Substitutions in a minibinder against a YdcF family protein

The target was a YdcF family protein from Propionibacteriaceae.

Target sequence: MPSSASPEAAKRNRPCARSGAIGTLGFGALSLAAVAGSVGFVRATAAGHLFSAETVPAAPVALVLGALVFPDGTPSPFLAARLDLARSLWAAGKVTTILVSGDSLAPEYNEPDAMRHYLIASGVPAEQVLVDDAGLDTYQSCAQALRHFGVSELIVVTQSYHLPRAVATCLRLGIRATGVGDDTARQFTAAWRRCAIRDQIACVKTVIDLLTDHRRWPPRLHRMRPPKPERSPRKARRR

Starting binder sequence: MSREKLKEEMKDSMLDLSESGNNPKLEEKYLEKFREFREDLKNLTEEDWEELEPAAKFVGQEDFFKKVKSLR

The predicted pose of the binder on its target:
Amino acid sequence: MPSSASPEAAKRNRPCARSGAIGTLGFGALSLAAVAGSVGFVRATAAGHLFSAETVPAAPVALVLGALVFPDGTPSPFLAARLDLARSLWAAGKVTTILVSGDSLAPEYNEPDAMRHYLIASGVPAEQVLVDDAGLDTYQSCAQALRHFGVSELIVVTQSYHLPRAVATCLRLGIRATGVGDDTARQFTAAWRRCAIRDQIACVKTVIDLLTDHRRWPPRLHRMRPPKPERSPRKARRR
Amino acid sequence: MSREKLKEEMKDSMLDLSESGNNPKLEEKYLEKFREFREDLKNLTEEDWEELEPAAKFVGQEDFFKKVKSLR
């Protein structure tokens, strides 16, 4: 403990080495337990709801979760992979409508409008693409689909590392949800690993969002942000 | 650097460059990095290059990929 502290301050601020080690280990163990418990909850909830594109039961809507869109309106490679997967489900008759969900806080463009434009350019009729511009995170995207768009049955489309959490979120909000995951971006092994690890930690946030659901609906204006810093730390890489 | 690590670094660089919006300073930084690994690039097999080409297409970095390949 700080030797500069008075005897009382030293007692308050300086656990003994055993006490400090126990406190650090105890905090670390509680954090790991919270993550493990949340991951277990998410995986158990999503179990039996995850499919390949070929085997997924048909549903009215594919919900495409947002990720980075570049300033020129181009979807990032990971987002483009999600959109391509959703288009393939539509082309195969698995869905009739694609709901793209993202945020619209960038002053020069609307993230879900860019996703819509991509799908239209890929051959999806404009009237079959819906836009949710209040999908600030996984919870809000699922809540918006049900409570704003009236969509009670859907296929969630995102990267496979994110899929259990997204499907579990939709299911717990009362949506009849299945999921189809993109694996084509898995070829970027280091990026995929980083995103997968962050997704496991995000399961804690998912549990919290679900426990506080009534406090968060209807969405607040907190989705408004100042102009985002270009290339800000990795939050431009959606999980 | 091992062949597998070099391939991983090339994929990471291409993805990062794509996500940067083709930042010229970042492109030059990566080209300089791979120029320093020129001897390691010569150790990549044709199968290694065939694995990397679709990754470059996936992230829209075909031009950068050609530049790195030409450093050999």

All structures here were generated by a model, and every effect on binding was predicted from them rather than measured.

The first variant carried Glu19Leu, in the binder's first helix, and came out ahead of the starting design in the prediction. Glu19 had rested against the target's Phe70, a loop residue, and Leu19 did the same. With the partner unchanged, the likely difference was chemical: leucine offers an aromatic ring a wholly nonpolar surface, whereas glutamate brings a charge that is costly to shield from water. This variant became the template, the design on which further substitutions were made.

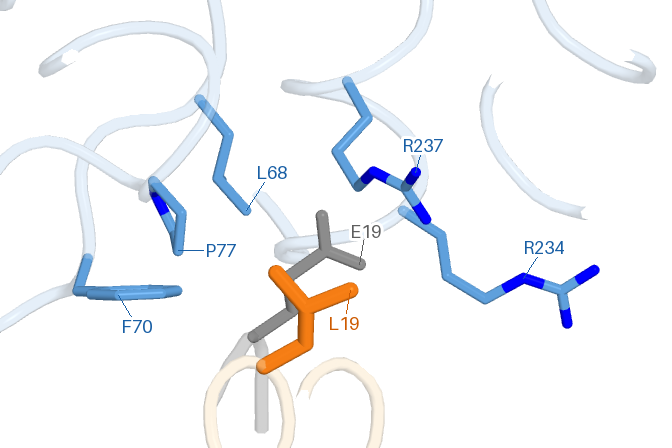
Glu19Leu near the target's Leu68, Phe70 and Pro77, with the old side chain in gray, the new one in orange and target residues in blue. Dashes in these pictures mark polar contacts in a single prediction; some don't hold up in repeat predictions, and the text doesn't count them.

Ser18Asn and Gly21Gln, made together, outperformed the template in silico. In the first helix, Ser18 had only grazed the target's Phe70 and Pro77, while Asn18 settled against both. In the following loop, Gly21 had made no lasting contact, and Gln21 reached Phe70. The longer side chains appeared to cover more of the ring that Leu19 already touched, though this variant alone could not show which mattered. Both were carried into the new template.

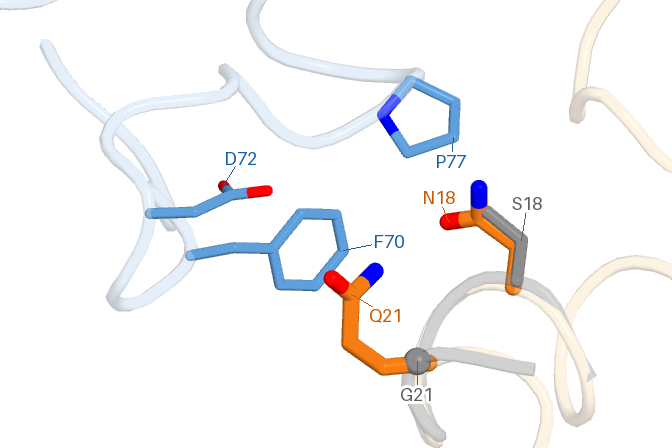
Ser18Asn and Gly21Gln with the target's Phe70, Asp72 and Pro77.

Asp12Phe combined with Leu19Val ranked far worse. In the template, both sat in the first helix, Asp12 brushing the target's Ala190 and Ala191 and Leu19 lying on its Phe70. The variant could not be placed on the target with confidence, so it had no reliable contacts to compare. A bulky ring at position 12 may have crowded the target, or the shorter valine may have served Phe70 poorly, but the effects could not be separated. Neither substitution was kept.

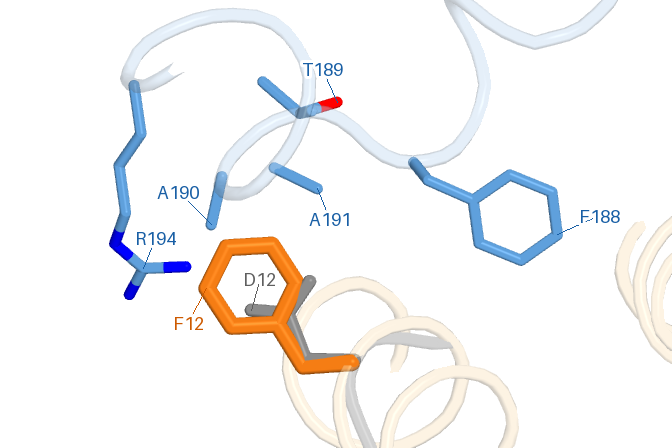
Asp12Phe, with the variant laid onto the template's pose, beside the target's Phe188, Thr189, Ala190, Ala191 and Arg194.

With Glu50Ala, in the binder's third helix, the prediction stayed about level with the template. Neither the glutamate nor the alanine made steady contact with the target, which was consistent with a position outside the interface. The template retained Glu50.

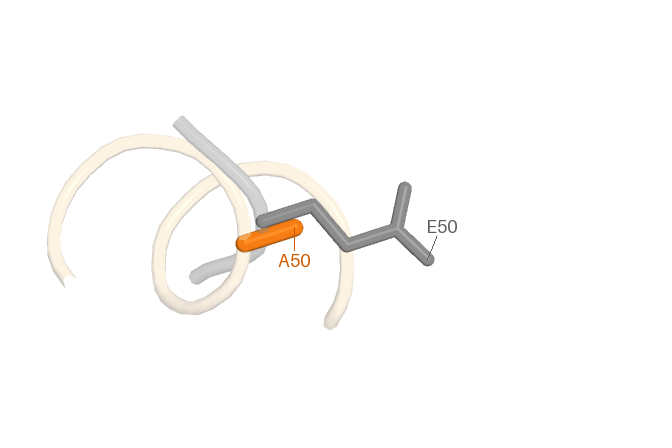
Glu50Ala, with no target residue close enough to be drawn.

Glu4Lys ranked about the same as the template. This position, near the start of the first helix, did not engage the target with either side chain, so even a reversal of charge seemed to matter little there. The substitution was not adopted.

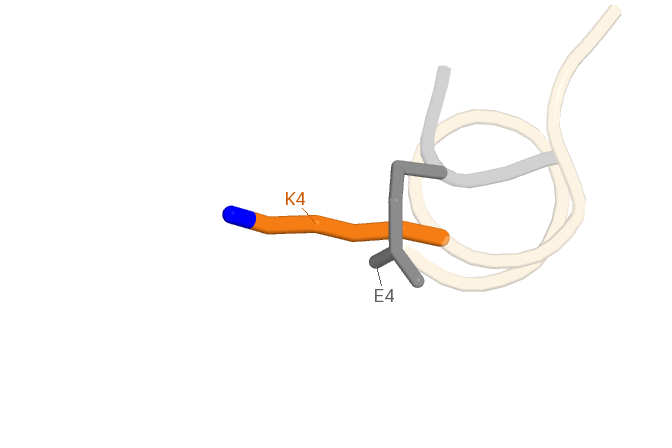
Glu4Lys, with no target residue near enough to appear.

Asn18Ser, which restored the original serine, scored on a par with the template. The contact that Asn18 had made with the target's Phe70 and Pro77 faded to a light touch, at no evident cost. Because Gln21 was still present, this variant helped to separate the earlier pair: their predicted gain probably came mostly from the glutamine. Asn18 stayed in the template.

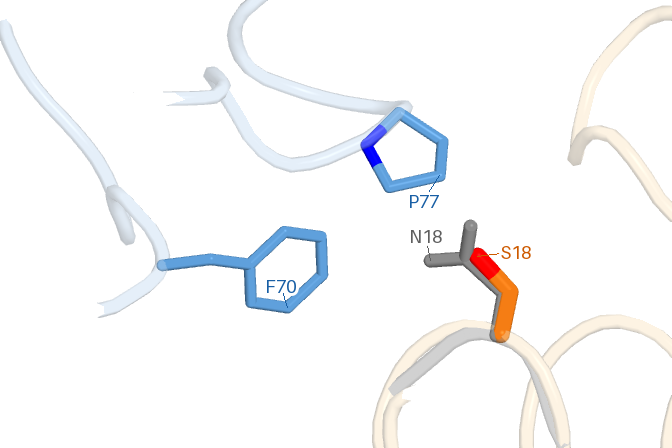
Asn18Ser beside the target's Phe70 and Pro77.

The variant with Lys11Met and Ala55Leu fell far behind in the prediction. Lys11, in the first helix, and Ala55, in the third, had both leaned on the target's Phe188, and after the change the model found no dependable arrangement of the complex. Leucine may have been too large for the space that alanine filled, or methionine may have been a poor stand-in for lysine, which has a charged tip on its nonpolar stem. Neither could be singled out, and both were dropped.

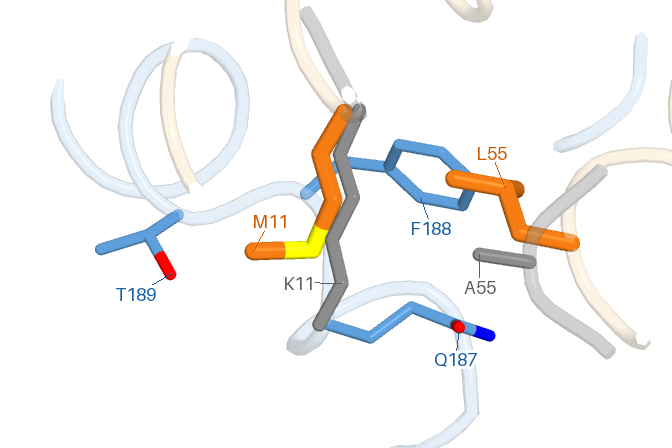
Lys11Met and Ala55Leu, with the variant laid onto the template's pose, near the target's Gln187, Phe188 and Thr189.

Leu15Ile underperformed the template by a wide margin in silico. Leu15, in the middle of the first helix, had lain against the target's Phe188. Ile15 touched both Phe188 and Phe78, but the binder shifted on the target. Isoleucine is the same size as leucine and branches closer to the backbone, so its shape may have forced a less favorable fit. An added contact did not mean a better interface, and Leu15 was retained.

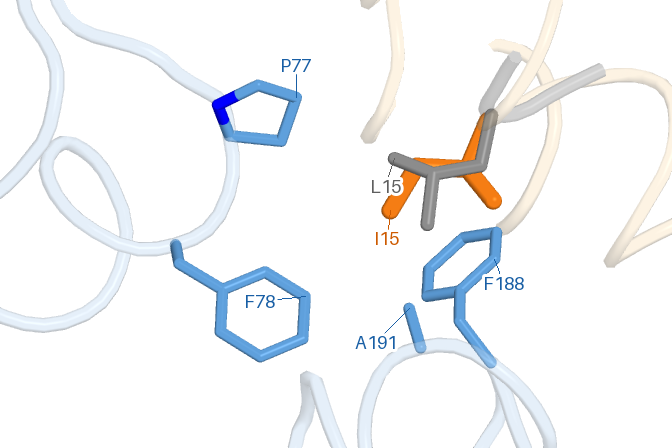
Leu15Ile among the target's Pro77, Phe78, Phe188 and Ala191.

Glu8Ser left the ranking essentially unchanged. Glu8, in the first helix, had formed a salt bridge with the target's Arg193, whereas Ser8 only skimmed its Thr189. The binder moved, bringing its Lys11 against the target's Gln187 and letting its Asp12 hydrogen-bond to the backbone of Thr189. These gains may have offset the loss, or the salt bridge may have been worth little, as is common for ion pairs exposed to water. The template stayed as it was.

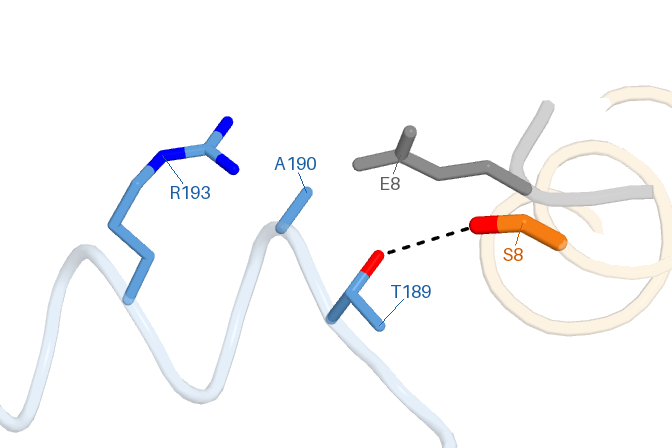
Glu8Ser with the target's Thr189, Ala190 and Arg193.

Together, Gln21Asn and Val59Ile scored far below the template. The binder's Gln21 had reached the target's Phe70 from the loop, and its Val59, in the third helix, had sat against the target's Pro77 and Phe188. No trustworthy placement emerged for the variant. Each change amounted to a single carbon, which could have left position 21 too short or position 59 too bulky. The cause remained unresolved, and the pair was discarded.

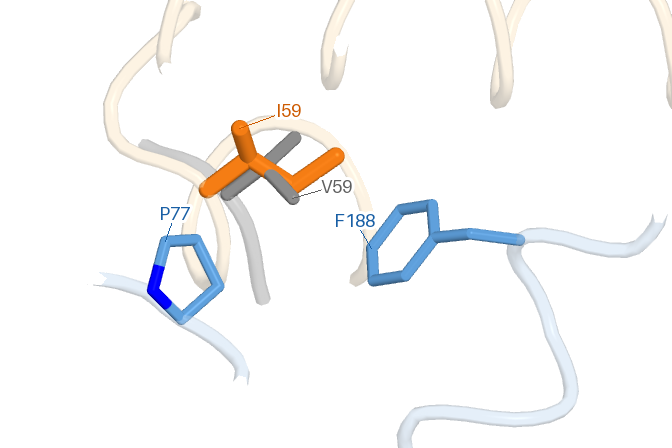
Val59Ile next to the target's Pro77 and Phe188.

Glu8Met came out roughly even with the template in the prediction. The salt bridge to the target's Arg193 gave way to packing of Met8 against its Thr189, and the binder's Asp12 again gained a hydrogen bond to the Thr189 backbone. Since an acid, a small polar residue and a long nonpolar one had all fared alike, position 8 appeared tolerant. Glu8 was left in place.

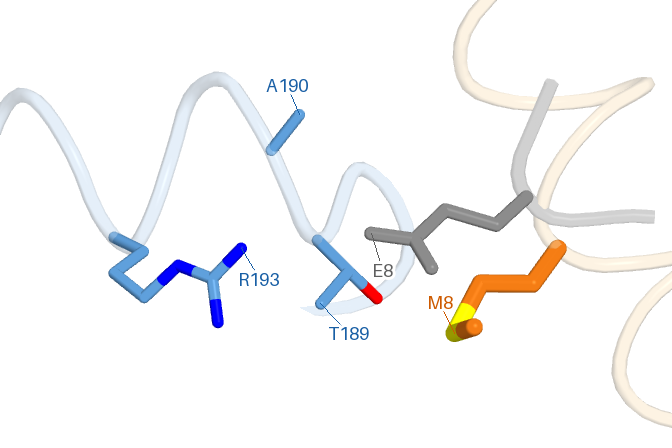
Glu8Met with the target's Thr189, Ala190 and Arg193.

Phe58Leu, in the third helix, ranked worse than the template. The ring of Phe58 had spread across the target's Pro77, Ala81, Thr184, Ala185 and Phe188, and of these Leu58 kept only Phe188. Elsewhere, the binder's Lys11 came to rest on the target's Gln187 and its Asp12 on Ala190, without making up the difference. Leucine was presumably too small to span this broad, mostly nonpolar patch, and Phe58 remained.

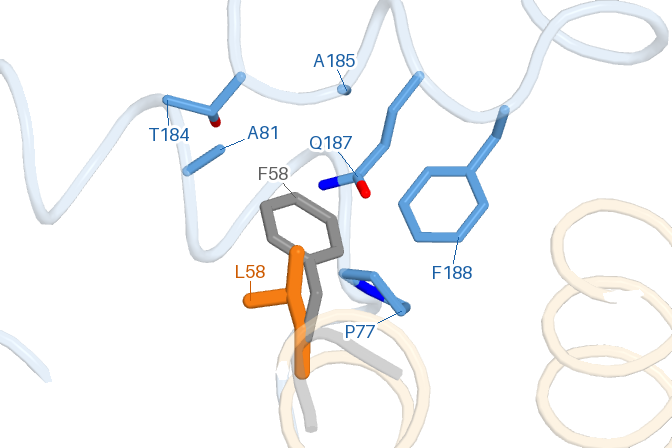
Phe58Leu with the target's Pro77, Ala81, Thr184, Ala185, Gln187 and Phe188.

The reversion Leu19Glu scored below the template. Where Leu19 had sat firmly against the target's Phe70, Glu19 hardly met it. This agreed with the first variant and suggested that a nonpolar side chain still suited the position better than an acid, even with Asn18 and Gln21 present. Leucine was kept.

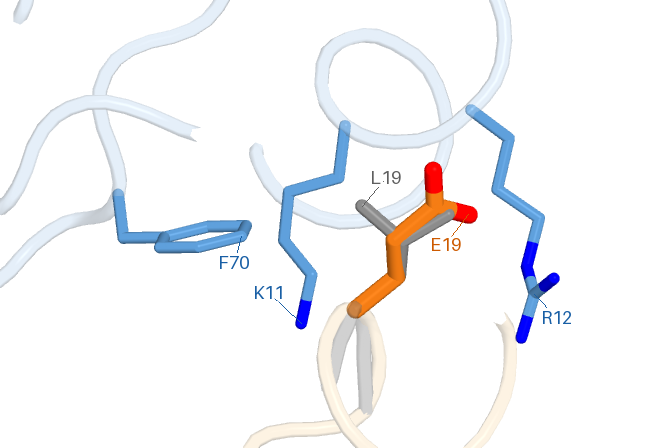
Leu19Glu, with the template laid onto the variant's pose, shown with the target's own Lys11, Arg12 and Phe70.

Leu19Phe paired with Gln21Gly underperformed in silico. Both Leu19 and Gln21 had been in contact with the target's Phe70. In the variant, Phe19 lay against the target's Leu68 instead, and Gly21 had no stable contact at all. Losing Phe70 from both positions was a plausible cause. Removing Gln21 might have been enough by itself, so the result said little about phenylalanine at position 19. The template was unchanged.

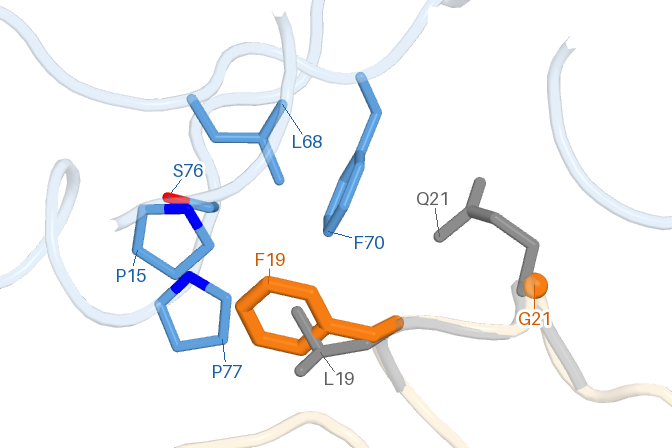
Leu19Phe and Gln21Gly, with the template laid onto the variant's pose, near the target's Leu68, Phe70, Ser76 and Pro77.

Asp12Ile came out far behind the template in the prediction. Asp12 had made only glancing contact with the target's Ala190 and Ala191, yet with isoleucine there the model could not dock the binder reliably. The neighboring alanines might suggest a nonpolar site, but small side chains also leave the backbone accessible, and a branched hydrocarbon could neither hydrogen-bond to it nor, perhaps, fit beside it. The substitution was set aside.

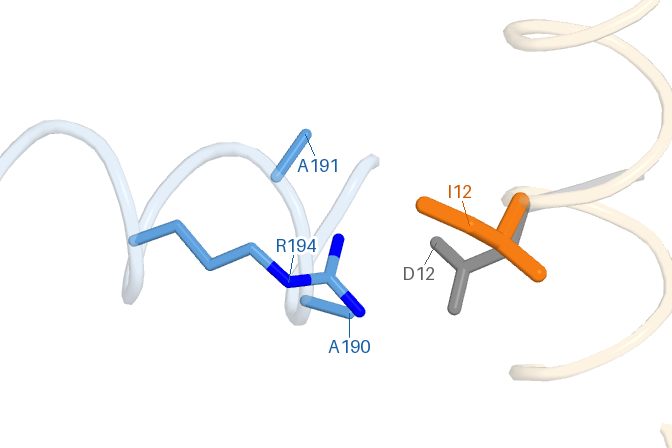
Asp12Ile, with the variant laid onto the template's pose, beside the target's Ala190, Ala191 and Arg194.

Asp12Arg ranked much worse than the template. Arg12 just brushed the target's Ala190 and lost the faint contact that Asp12 had with Ala191, too small a change to explain the drop. The length of arginine, or its positive charge near the target's Arg194, may have been responsible. It was not carried forward.

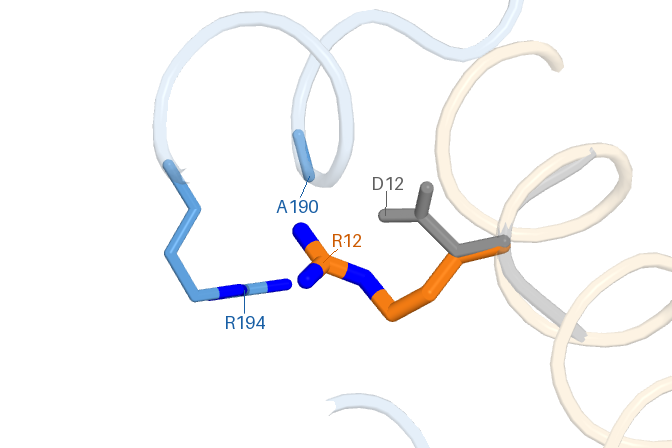
Asp12Arg, with the template laid onto the variant's pose, near the target's Ala190 and Arg194.

Lys11Ile scored well below the template, a large drop. Lys11 had lain along the target's Phe188, and the isoleucine variant yielded no credible complex. The long, flexible stem of lysine can cover a ring while its charge stays in water, which isoleucine cannot imitate. Both variants with a nonpolar residue at position 11 had now fared poorly, although only this one isolated the position. Lys11 was preserved.

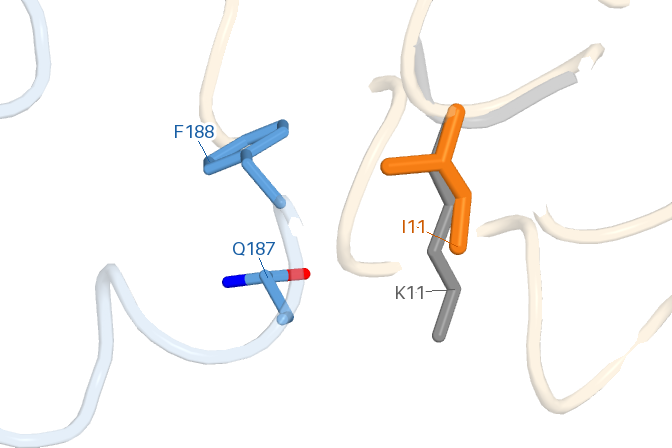
Lys11Ile beside the target's Gln187 and Phe188.

Asp12Asn outperformed the template in silico. In place of the light touch of Asp12 on the target's Ala190 and Ala191, Asn12 hydrogen-bonded to the backbone of Thr189 and Ala190 and to the Thr189 side chain, and it also packed against Ala190. The binder's Glu8 gained a hydrogen bond to Thr189 as well, and its Leu15 made contact with the target's Pro77. Asparagine is nearly the same size as aspartate but is neutral and can donate as well as accept hydrogen bonds, which probably suited this stretch of backbone. This variant became the template.

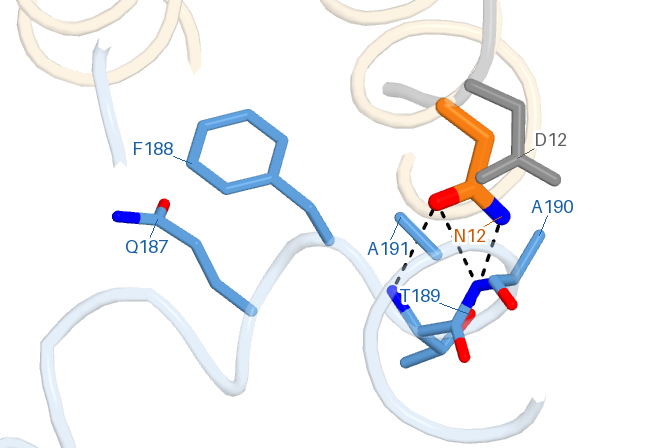
Asp12Asn with the target's Gln187, Phe188, Thr189, Ala190 and Ala191.

That template was the best design overall. It carried Asp12Asn, Ser18Asn, Glu19Leu and Gly21Gln, ranked far better than the starting design, and had a confidently predicted interface.

Final binder sequence: MSREKLKEEMKNSMLDLNLSQNNPKLEEKYLEKFREFREDLKNLTEEDWEELEPAAKFVGQEDFFKKVKSLR

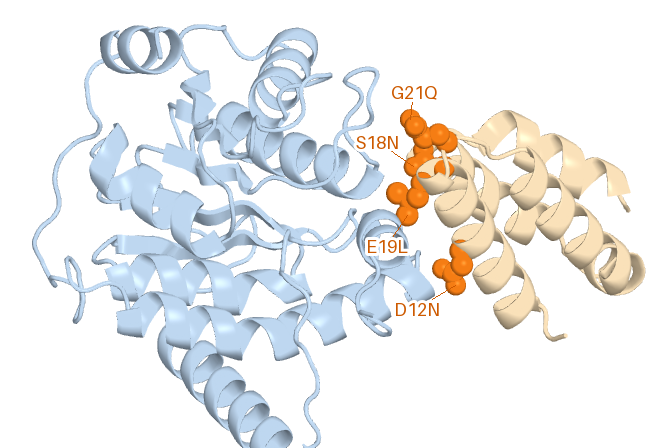
The whole final complex, with the target in pale blue, the binder in pale orange and side chains that differ from the start as orange spheres.

For this target, the predictions favored close packing around Phe188 and Pro77. The binder supplied it with a broad aromatic ring at position 58, leucine at 15 and the long stem of lysine at 11, supported by the compact Ala55 and Val59. The target's Phe70 formed a second site, best served by nonpolar Leu19 and far-reaching Gln21, while position 18 accepted asparagine or serine. Opposite the target's Thr189 and Ala190, the predictions preferred a small, neutral hydrogen-bonding side chain, asparagine, at binder position 12. Binder position 8 was flexible in its needs, and the changes at 4 and 50 made no clear difference.

The predictions disfavored isoleucine at binder positions 11, 12 and 15, arginine at 12, glutamate at 19 and shrinking Phe58 to leucine. Phenylalanine at 12 and larger residues at 55 or 59 also called for caution, though they were only tested alongside other substitutions.